Student: What surface of the target does this nanobody cover?

Tutor: A mostly helical face of a RelE/ParE family toxin, from a type II toxin-antitoxin system of Nannocystis. It mixes hydrophobic and charged side chains, with a short stretch of strand alongside. Every structure and binding effect we discuss is a computed prediction rather than a laboratory measurement.

Student: The target sequence is: MSLPVRLSHFALADLSALYAFRDNLHPHGTHLRRLQLDLAIERLIRQIQEFPLAYPPWRANVRRIIHPRFFLAIFYTVPQDHIVVLGITDQRQDPRRLRFTAR

The starting nanobody, numbered sequentially rather than by an antibody scheme, is: QVQLVESGGGLVQAGGSLRLSCAASGNIRSFGTMGWYRQTPGSQRELVATIRIVLGAFAGNTNYVDSVKGRFTISGDNAKNTVYLQMSSLKPEDTAVYYCNLANRRRVGGPAEEYWGQGTQVTVSS

Computed backbone of the complex, before any changes:
Amino acid sequence: MSLPVRLSHFALADLSALYAFRDNLHPHGTHLRRLQLDLAIERLIRQIQEFPLAYPPWRANVRRIIHPRFFLAIFYTVPQDHIVVLGITDQRQDPRRLRFTAR
Amino acid sequence: QVQLVESGGGLVQAGGSLRLSCAASGNIRSFGTMGWYRQTPGSQRELVATIRIVLGAFAGNTNYVDSVKGRFTISGDNAKNTVYLQMSSLKPEDTAVYYCNLANRRRVGGPAEEYWGQGTQVTVSS
């Protein structure tokens, strides 16, 4: 049984913003691009579930996994036997989206 | 395995508003869509609005048929596994049975589990 994954309020907002941001970069073929982003997110989440502590700490207890081909980063913590996703970002987005540690 | 319960339909004058709700009981998988289709007698069901499910949450993009853009809004409440359709500036041509739909899958590209509600009547009088 894989560790359960929970999304913070910031991560929920990030998902909507992420899909909207990528749609605006490439307004044609949006269905295919959304599917590709789904696959990339799924792959990173599965890697976090399989090896929750394998990826280096980014700040304090927050870890970061990166998919460089999709400019995708997932920020998460592993409290006890759960995975909490704090952020899901595209590296090309406005840097103010990475403010969960300043808030 | 999943039951969908619609509510909020009824009779309304043109220009009025209604809010439809669809609550899902049971297990919502990591990926998919949830939303609303409508049907008039003699026609096939048409998509009205959907919201995408990503990582088990209503957090993905929304999609609308052109005829309702700017008038209808779909939203989700993750705590209640419920989607809402806020319908504004209603027109007589919006008269239909509105069906809730959930198309759910454990994995991207995997087999879909599809569920439909029983339908709720929306009637817009001129």

How do they meet?

Tutor: In the binder's CDR2, R52 forms a salt bridge with target D38, while V54, L55 and A59 lie against the target's L7, L15, Y19, I41 and I45. Binder F31 in CDR1 and R107 and V108 in CDR3 gather around target E42.

Student: What happens with R52V and R107L?

Tutor: The variant underperforms the start badly in silico, and no reliable pose emerges. The binder's arginines paired with target D38 and E42, and hydrophobic replacements cannot balance those acids. That is a plausible cause, though either mutation could be responsible.

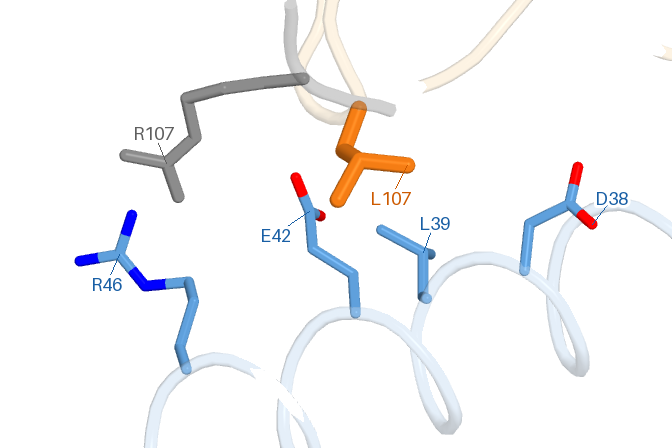
R107L laid onto the earlier design's pose near target D38, L39, E42 and R46, with the old side chain gray, the new one orange and target residues blue. Only one of the repeated predictions is pictured each time, with dashes for its possible hydrogen bonds; some don't hold up in repeat predictions, and the text doesn't count them.

Student: And V54M with L55I, in CDR2?

Tutor: The pair is predicted to be harmless, with no clear gain. Binder M54 rests against target D38, where valine met L15 and Y19. Binder I55 keeps the leucine's contacts with target L7, I41 and I45 and adds V5. That patch seems to accept either aliphatic shape. The start remains the current lead.

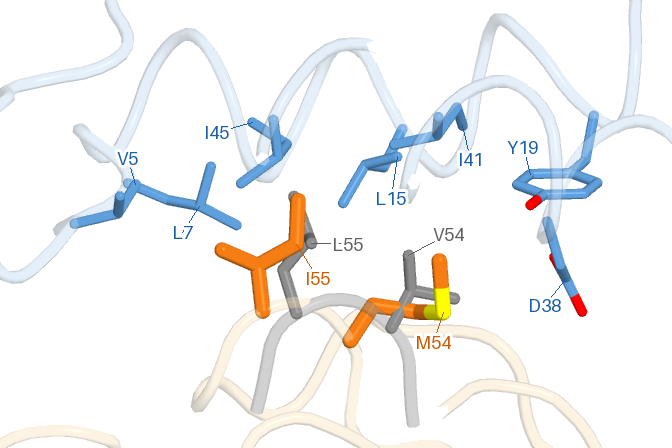
L55I and V54M with target V5, L7, L15, Y19, D38, I41 and I45.

Student: How about F31M and R52K?

Tutor: That variant is far inferior by the score, and its placement is uncertain. Methionine removes the binder ring that lay against target E42, while lysine keeps the positive charge that faced D38 but shortens its reach. This variant alone cannot separate their effects.

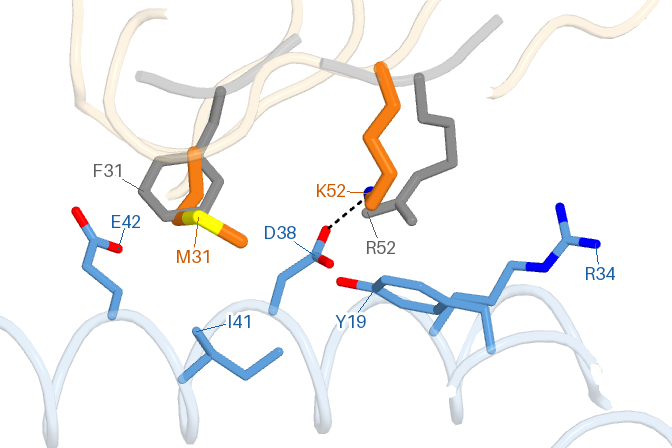
F31M and R52K with target Y19, R34, D38, I41 and E42.

Student: What about F31Y with R52D?

Tutor: They are predicted to be very harmful, leaving no trustworthy pose. Tyrosine preserves the binder's ring, but aspartate puts a negative charge where arginine paired with target D38. Repulsion is a reasonable inference, although the added hydroxyl could also matter.

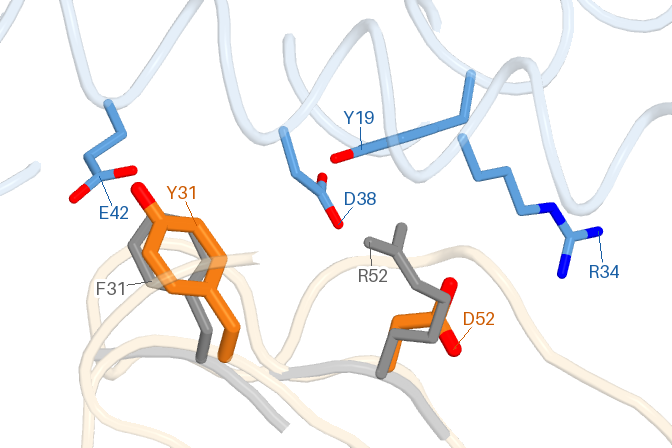
R52D and F31Y with target Y19, R34, D38 and E42.

Student: What do R52K and A57Y do?

Tutor: This variant outperforms the start in silico and becomes the current lead. Binder K52 keeps the salt bridge to target D38 and also leans on Y19. In CDR2, A57 only grazed target L7 and L12, whereas Y57 packs against both and hydrogen bonds to the L7 backbone. Framework N61 loses its packing on target R34.

The tyrosine appears to fill unused space, though the credit belongs to the pair. Lysine is evidently acceptable at 52, which casts suspicion on F31M in the earlier variant.

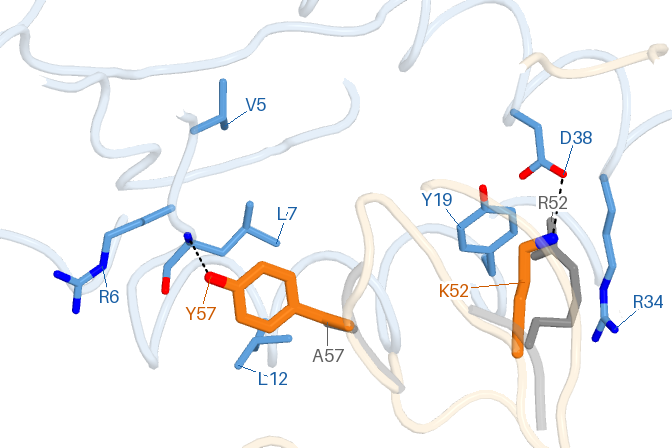
A57Y and R52K with target V5, R6, L7, L12, Y19, R34 and D38.

Student: Suppose that lead takes Y57E and F58D.

Tutor: It underperforms severely in silico, with no dependable pose. The binder gives up Y57's packing and hydrogen bond, along with F58's light touch on target L12. Two carboxylates probably suit this leucine-rich patch poorly, since burying them means stripping away their water.

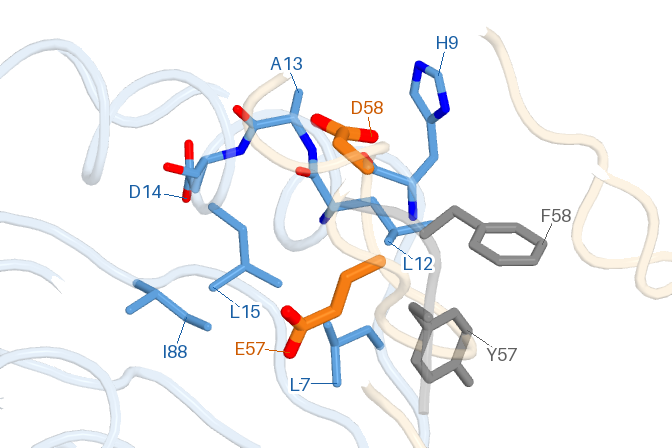
Y57E and F58D laid onto the earlier design's pose near target L7, H9, L12, A13, D14, L15 and I88.

Student: And S30L with Y57K?

Tutor: The result is inferior to the current lead by the score. Binder K57 still packs on target L12, but loses both the packing and the hydrogen bond at L7. In CDR1, S30 had no steady contact and L30 just brushes target R46, while F31 loses a contact with D38. The lost grip on L7 looks the likelier cause.

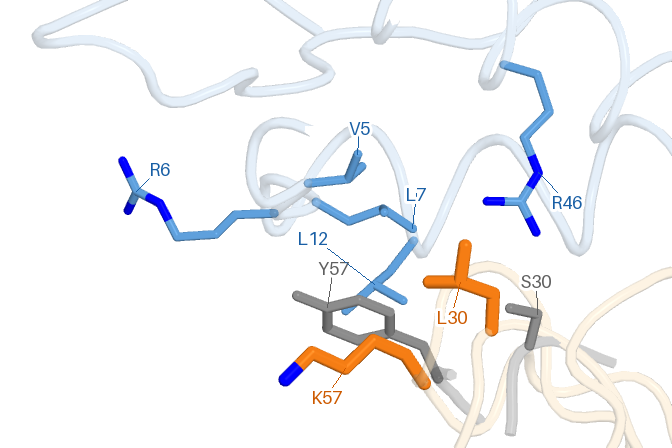
Y57K and S30L with target V5, R6, L7, L12 and R46.

Student: How do K52F and Y57N fare?

Tutor: The combination is predicted to be strongly harmful, and the binder cannot be placed with confidence. Phenylalanine cannot form a salt bridge with target D38, and asparagine offers little of tyrosine's surface to L7 and L12. Either loss could matter.

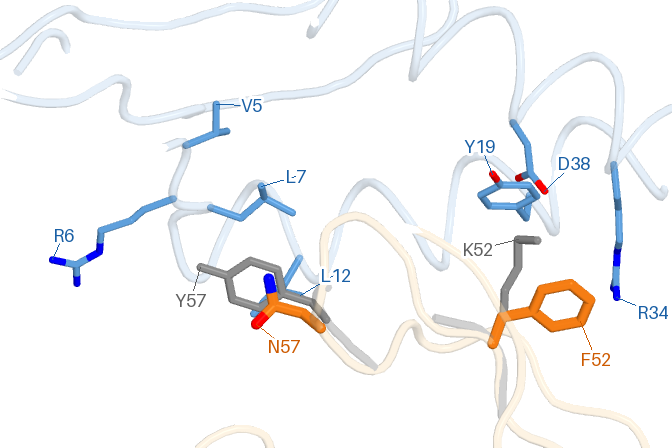
Y57N and K52F laid onto the earlier design's pose near target V5, R6, L7, L12, Y19, R34 and D38.

Student: What comes of F31W and N104D?

Tutor: This variant is superior by the score, so both mutations enter the current lead. Binder F31 lay against target D38 and E42, and the larger W31 keeps both while reaching I41. Binder position 104, in CDR3, has no steady target contact before or after. Extra hydrophobic coverage is the visible explanation, but the aspartate may contribute indirectly.

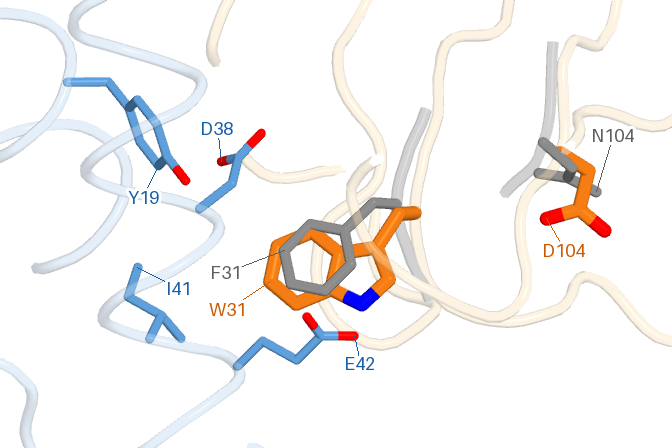
F31W and N104D with target Y19, D38, I41 and E42.

Student: What about Y57L with V108T?

Tutor: The variant falls far short of the current lead in silico, without a credible pose. Leucine stays hydrophobic, but its side chain cannot hydrogen bond to the target's L7 backbone. Threonine resembles valine in shape, yet brings a hydroxyl to where binder V108 packed against target D38, L39 and E42. Both might disturb the fit.

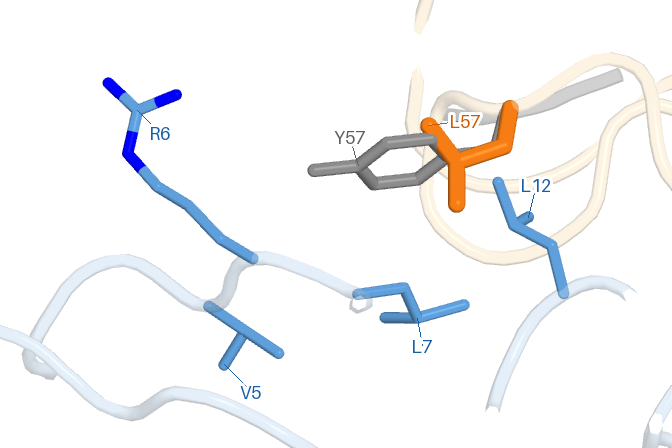
Y57L laid onto the earlier design's pose near target V5, R6, L7 and L12.

Student: And A59P with R106K?

Tutor: They are predicted to be harmless but no real help, and the current lead stays. Like alanine, binder P59 packs on target L15 and makes a backbone hydrogen bond to S16. In CDR3, K106 skims target E42 just as arginine did. Binder K52 now sits near the like-charged target R22, but the mostly unchanged contacts fit the outcome.

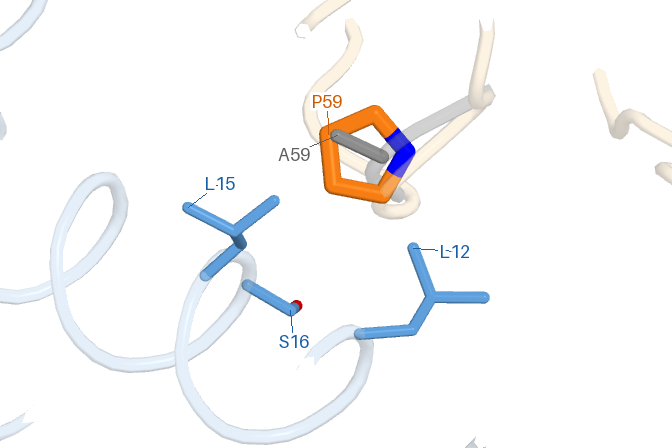
A59P with target L12, L15 and S16.

Student: What happens with K52R and Y57E?

Tutor: That variant is much inferior by the score. Binder R52 keeps the salt bridge with target D38 but loses the packing on Y19. E57 retains only target L12, giving up L7 entirely. Since arginine supported a pose in the start, glutamate beside the leucines is the stronger suspect, though it is not isolated.

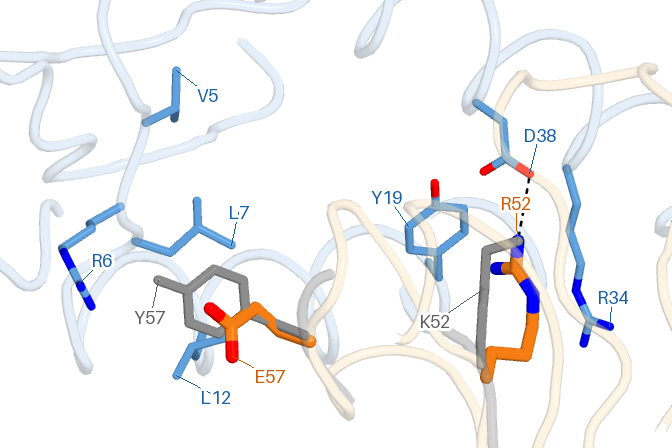
Y57E and K52R with target V5, R6, L7, L12, Y19, R34 and D38.

Student: How about S30L with V108P?

Tutor: Together they are predicted to be helpful, and the variant becomes the current lead. Binder P108 keeps valine's packing on target D38, L39 and E42, but the backbone hydrogen bond to E42 disappears, as does the one from binder A59 to target S16. Binder L30 makes no steady contact. The contacts don't explain this gain. Proline may stiffen CDR3 in a useful shape, but that is conjecture.

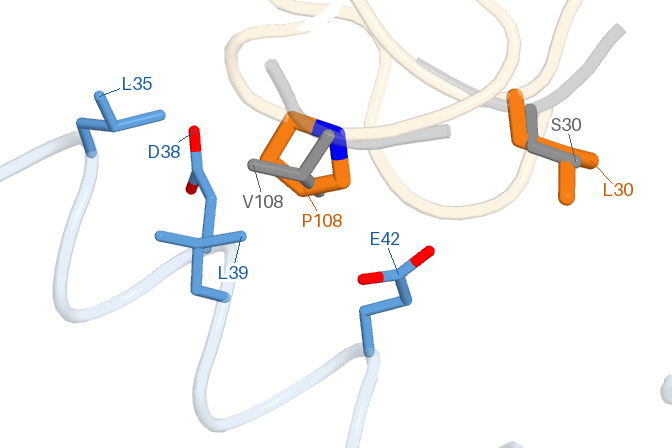
V108P and S30L with target L35, D38, L39 and E42.

Student: What follows from L55F and P108G?

Tutor: The variant underperforms by a wide margin in silico, and its pose is unreliable. Phenylalanine may crowd the space among target L7, I41 and I45, which accepted leucine and isoleucine. Glycine removes the binder's side chain against target L39 and probably loosens the loop.

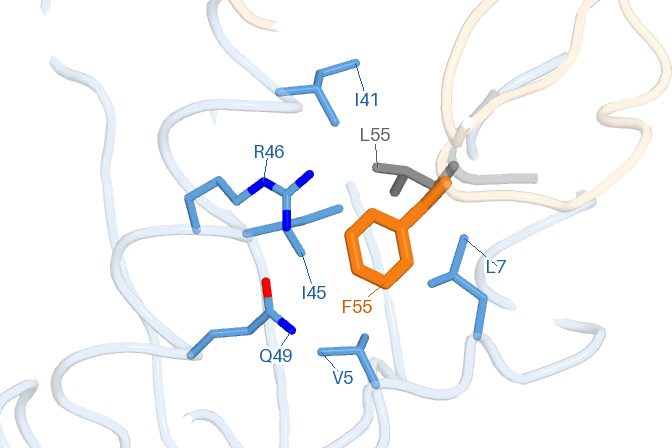
L55F with target V5, L7, I41, I45, R46 and Q49.

Student: And K52V with P108F?

Tutor: By the score, this variant is far inferior, with no convincing placement. Valine removes the binder's charge opposite target D38, and phenylalanine may be too bulky where proline met D38, L39 and E42. Every variant lacking a positive charge at 52 has done poorly, though each carried another mutation too.

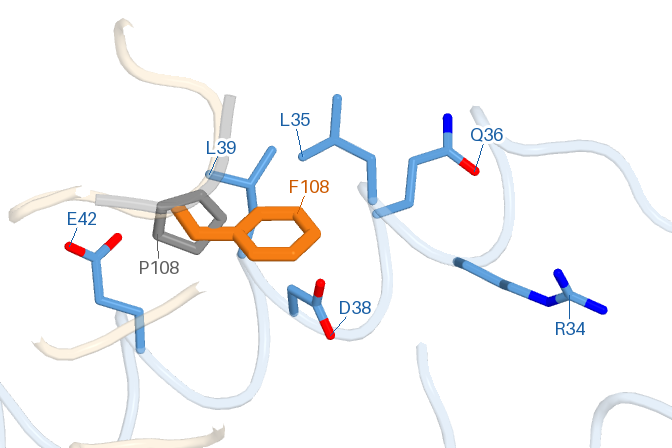
P108F laid onto the earlier design's pose near target R34, L35, Q36, D38, L39 and E42.

Student: What do Y57V and R107N do?

Tutor: They are predicted to be very harmful. Binder V57 still packs on target L7 and L12, but the hydrogen bond to the L7 backbone is gone. Binder N107 still packs on target E42, with a hydrogen bond replacing the salt bridge, and it removes the like charge near R46. That relief apparently cannot offset the losses.

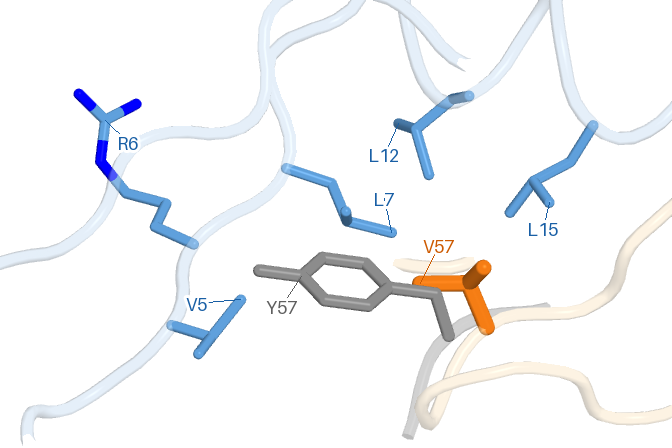
Y57V with target V5, R6, L7, L12 and L15.

Student: Which design comes out best overall?

Tutor: The one carrying S30L, F31W, R52K, A57Y, N104D and V108P. It is far superior to the start by the score, and its predicted interface is confident.

Its sequence is: QVQLVESGGGLVQAGGSLRLSCAASGNIRLWGTMGWYRQTPGSQRELVATIKIVLGYFAGNTNYVDSVKGRFTISGDNAKNTVYLQMSSLKPEDTAVYYCNLADRRRPGGPAEEYWGQGTQVTVSS

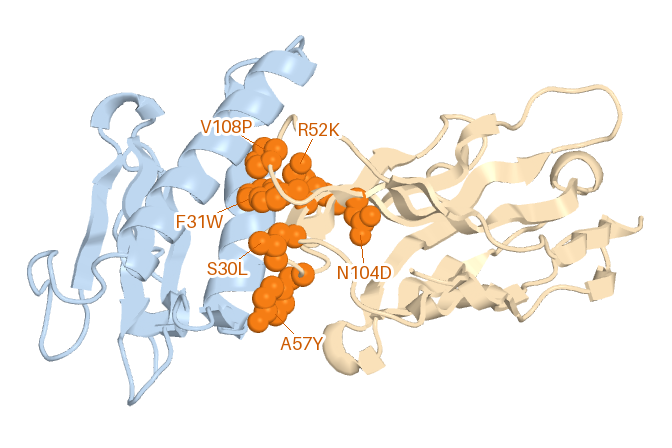
The whole final complex, with the target pale blue, the binder pale orange and side chains that differ from the start as orange spheres.

Student: So what does this target want from a binder?

Tutor: The predictions favor positive charges facing its acids, with binder K52 against target D38 and R107 against E42. Around these they favor fitted packing: a large aromatic at binder 31 reaching target I41, leucine or isoleucine at 55, and a compact nonpolar residue such as proline at 108. At binder 57 they favor tyrosine, which both covers target L7 and L12 and hydrogen bonds to the L7 backbone. Binder positions 54, 59 and 106 appear to allow some variation.

The predictions argue against neutral or acidic residues at 52, losing the charge at 107, replacing Y57, putting acids beside the target's leucines, a ring at 55, and glycine, threonine or phenylalanine at 108. Because the mutations came in pairs, each of these preferences remains an inference.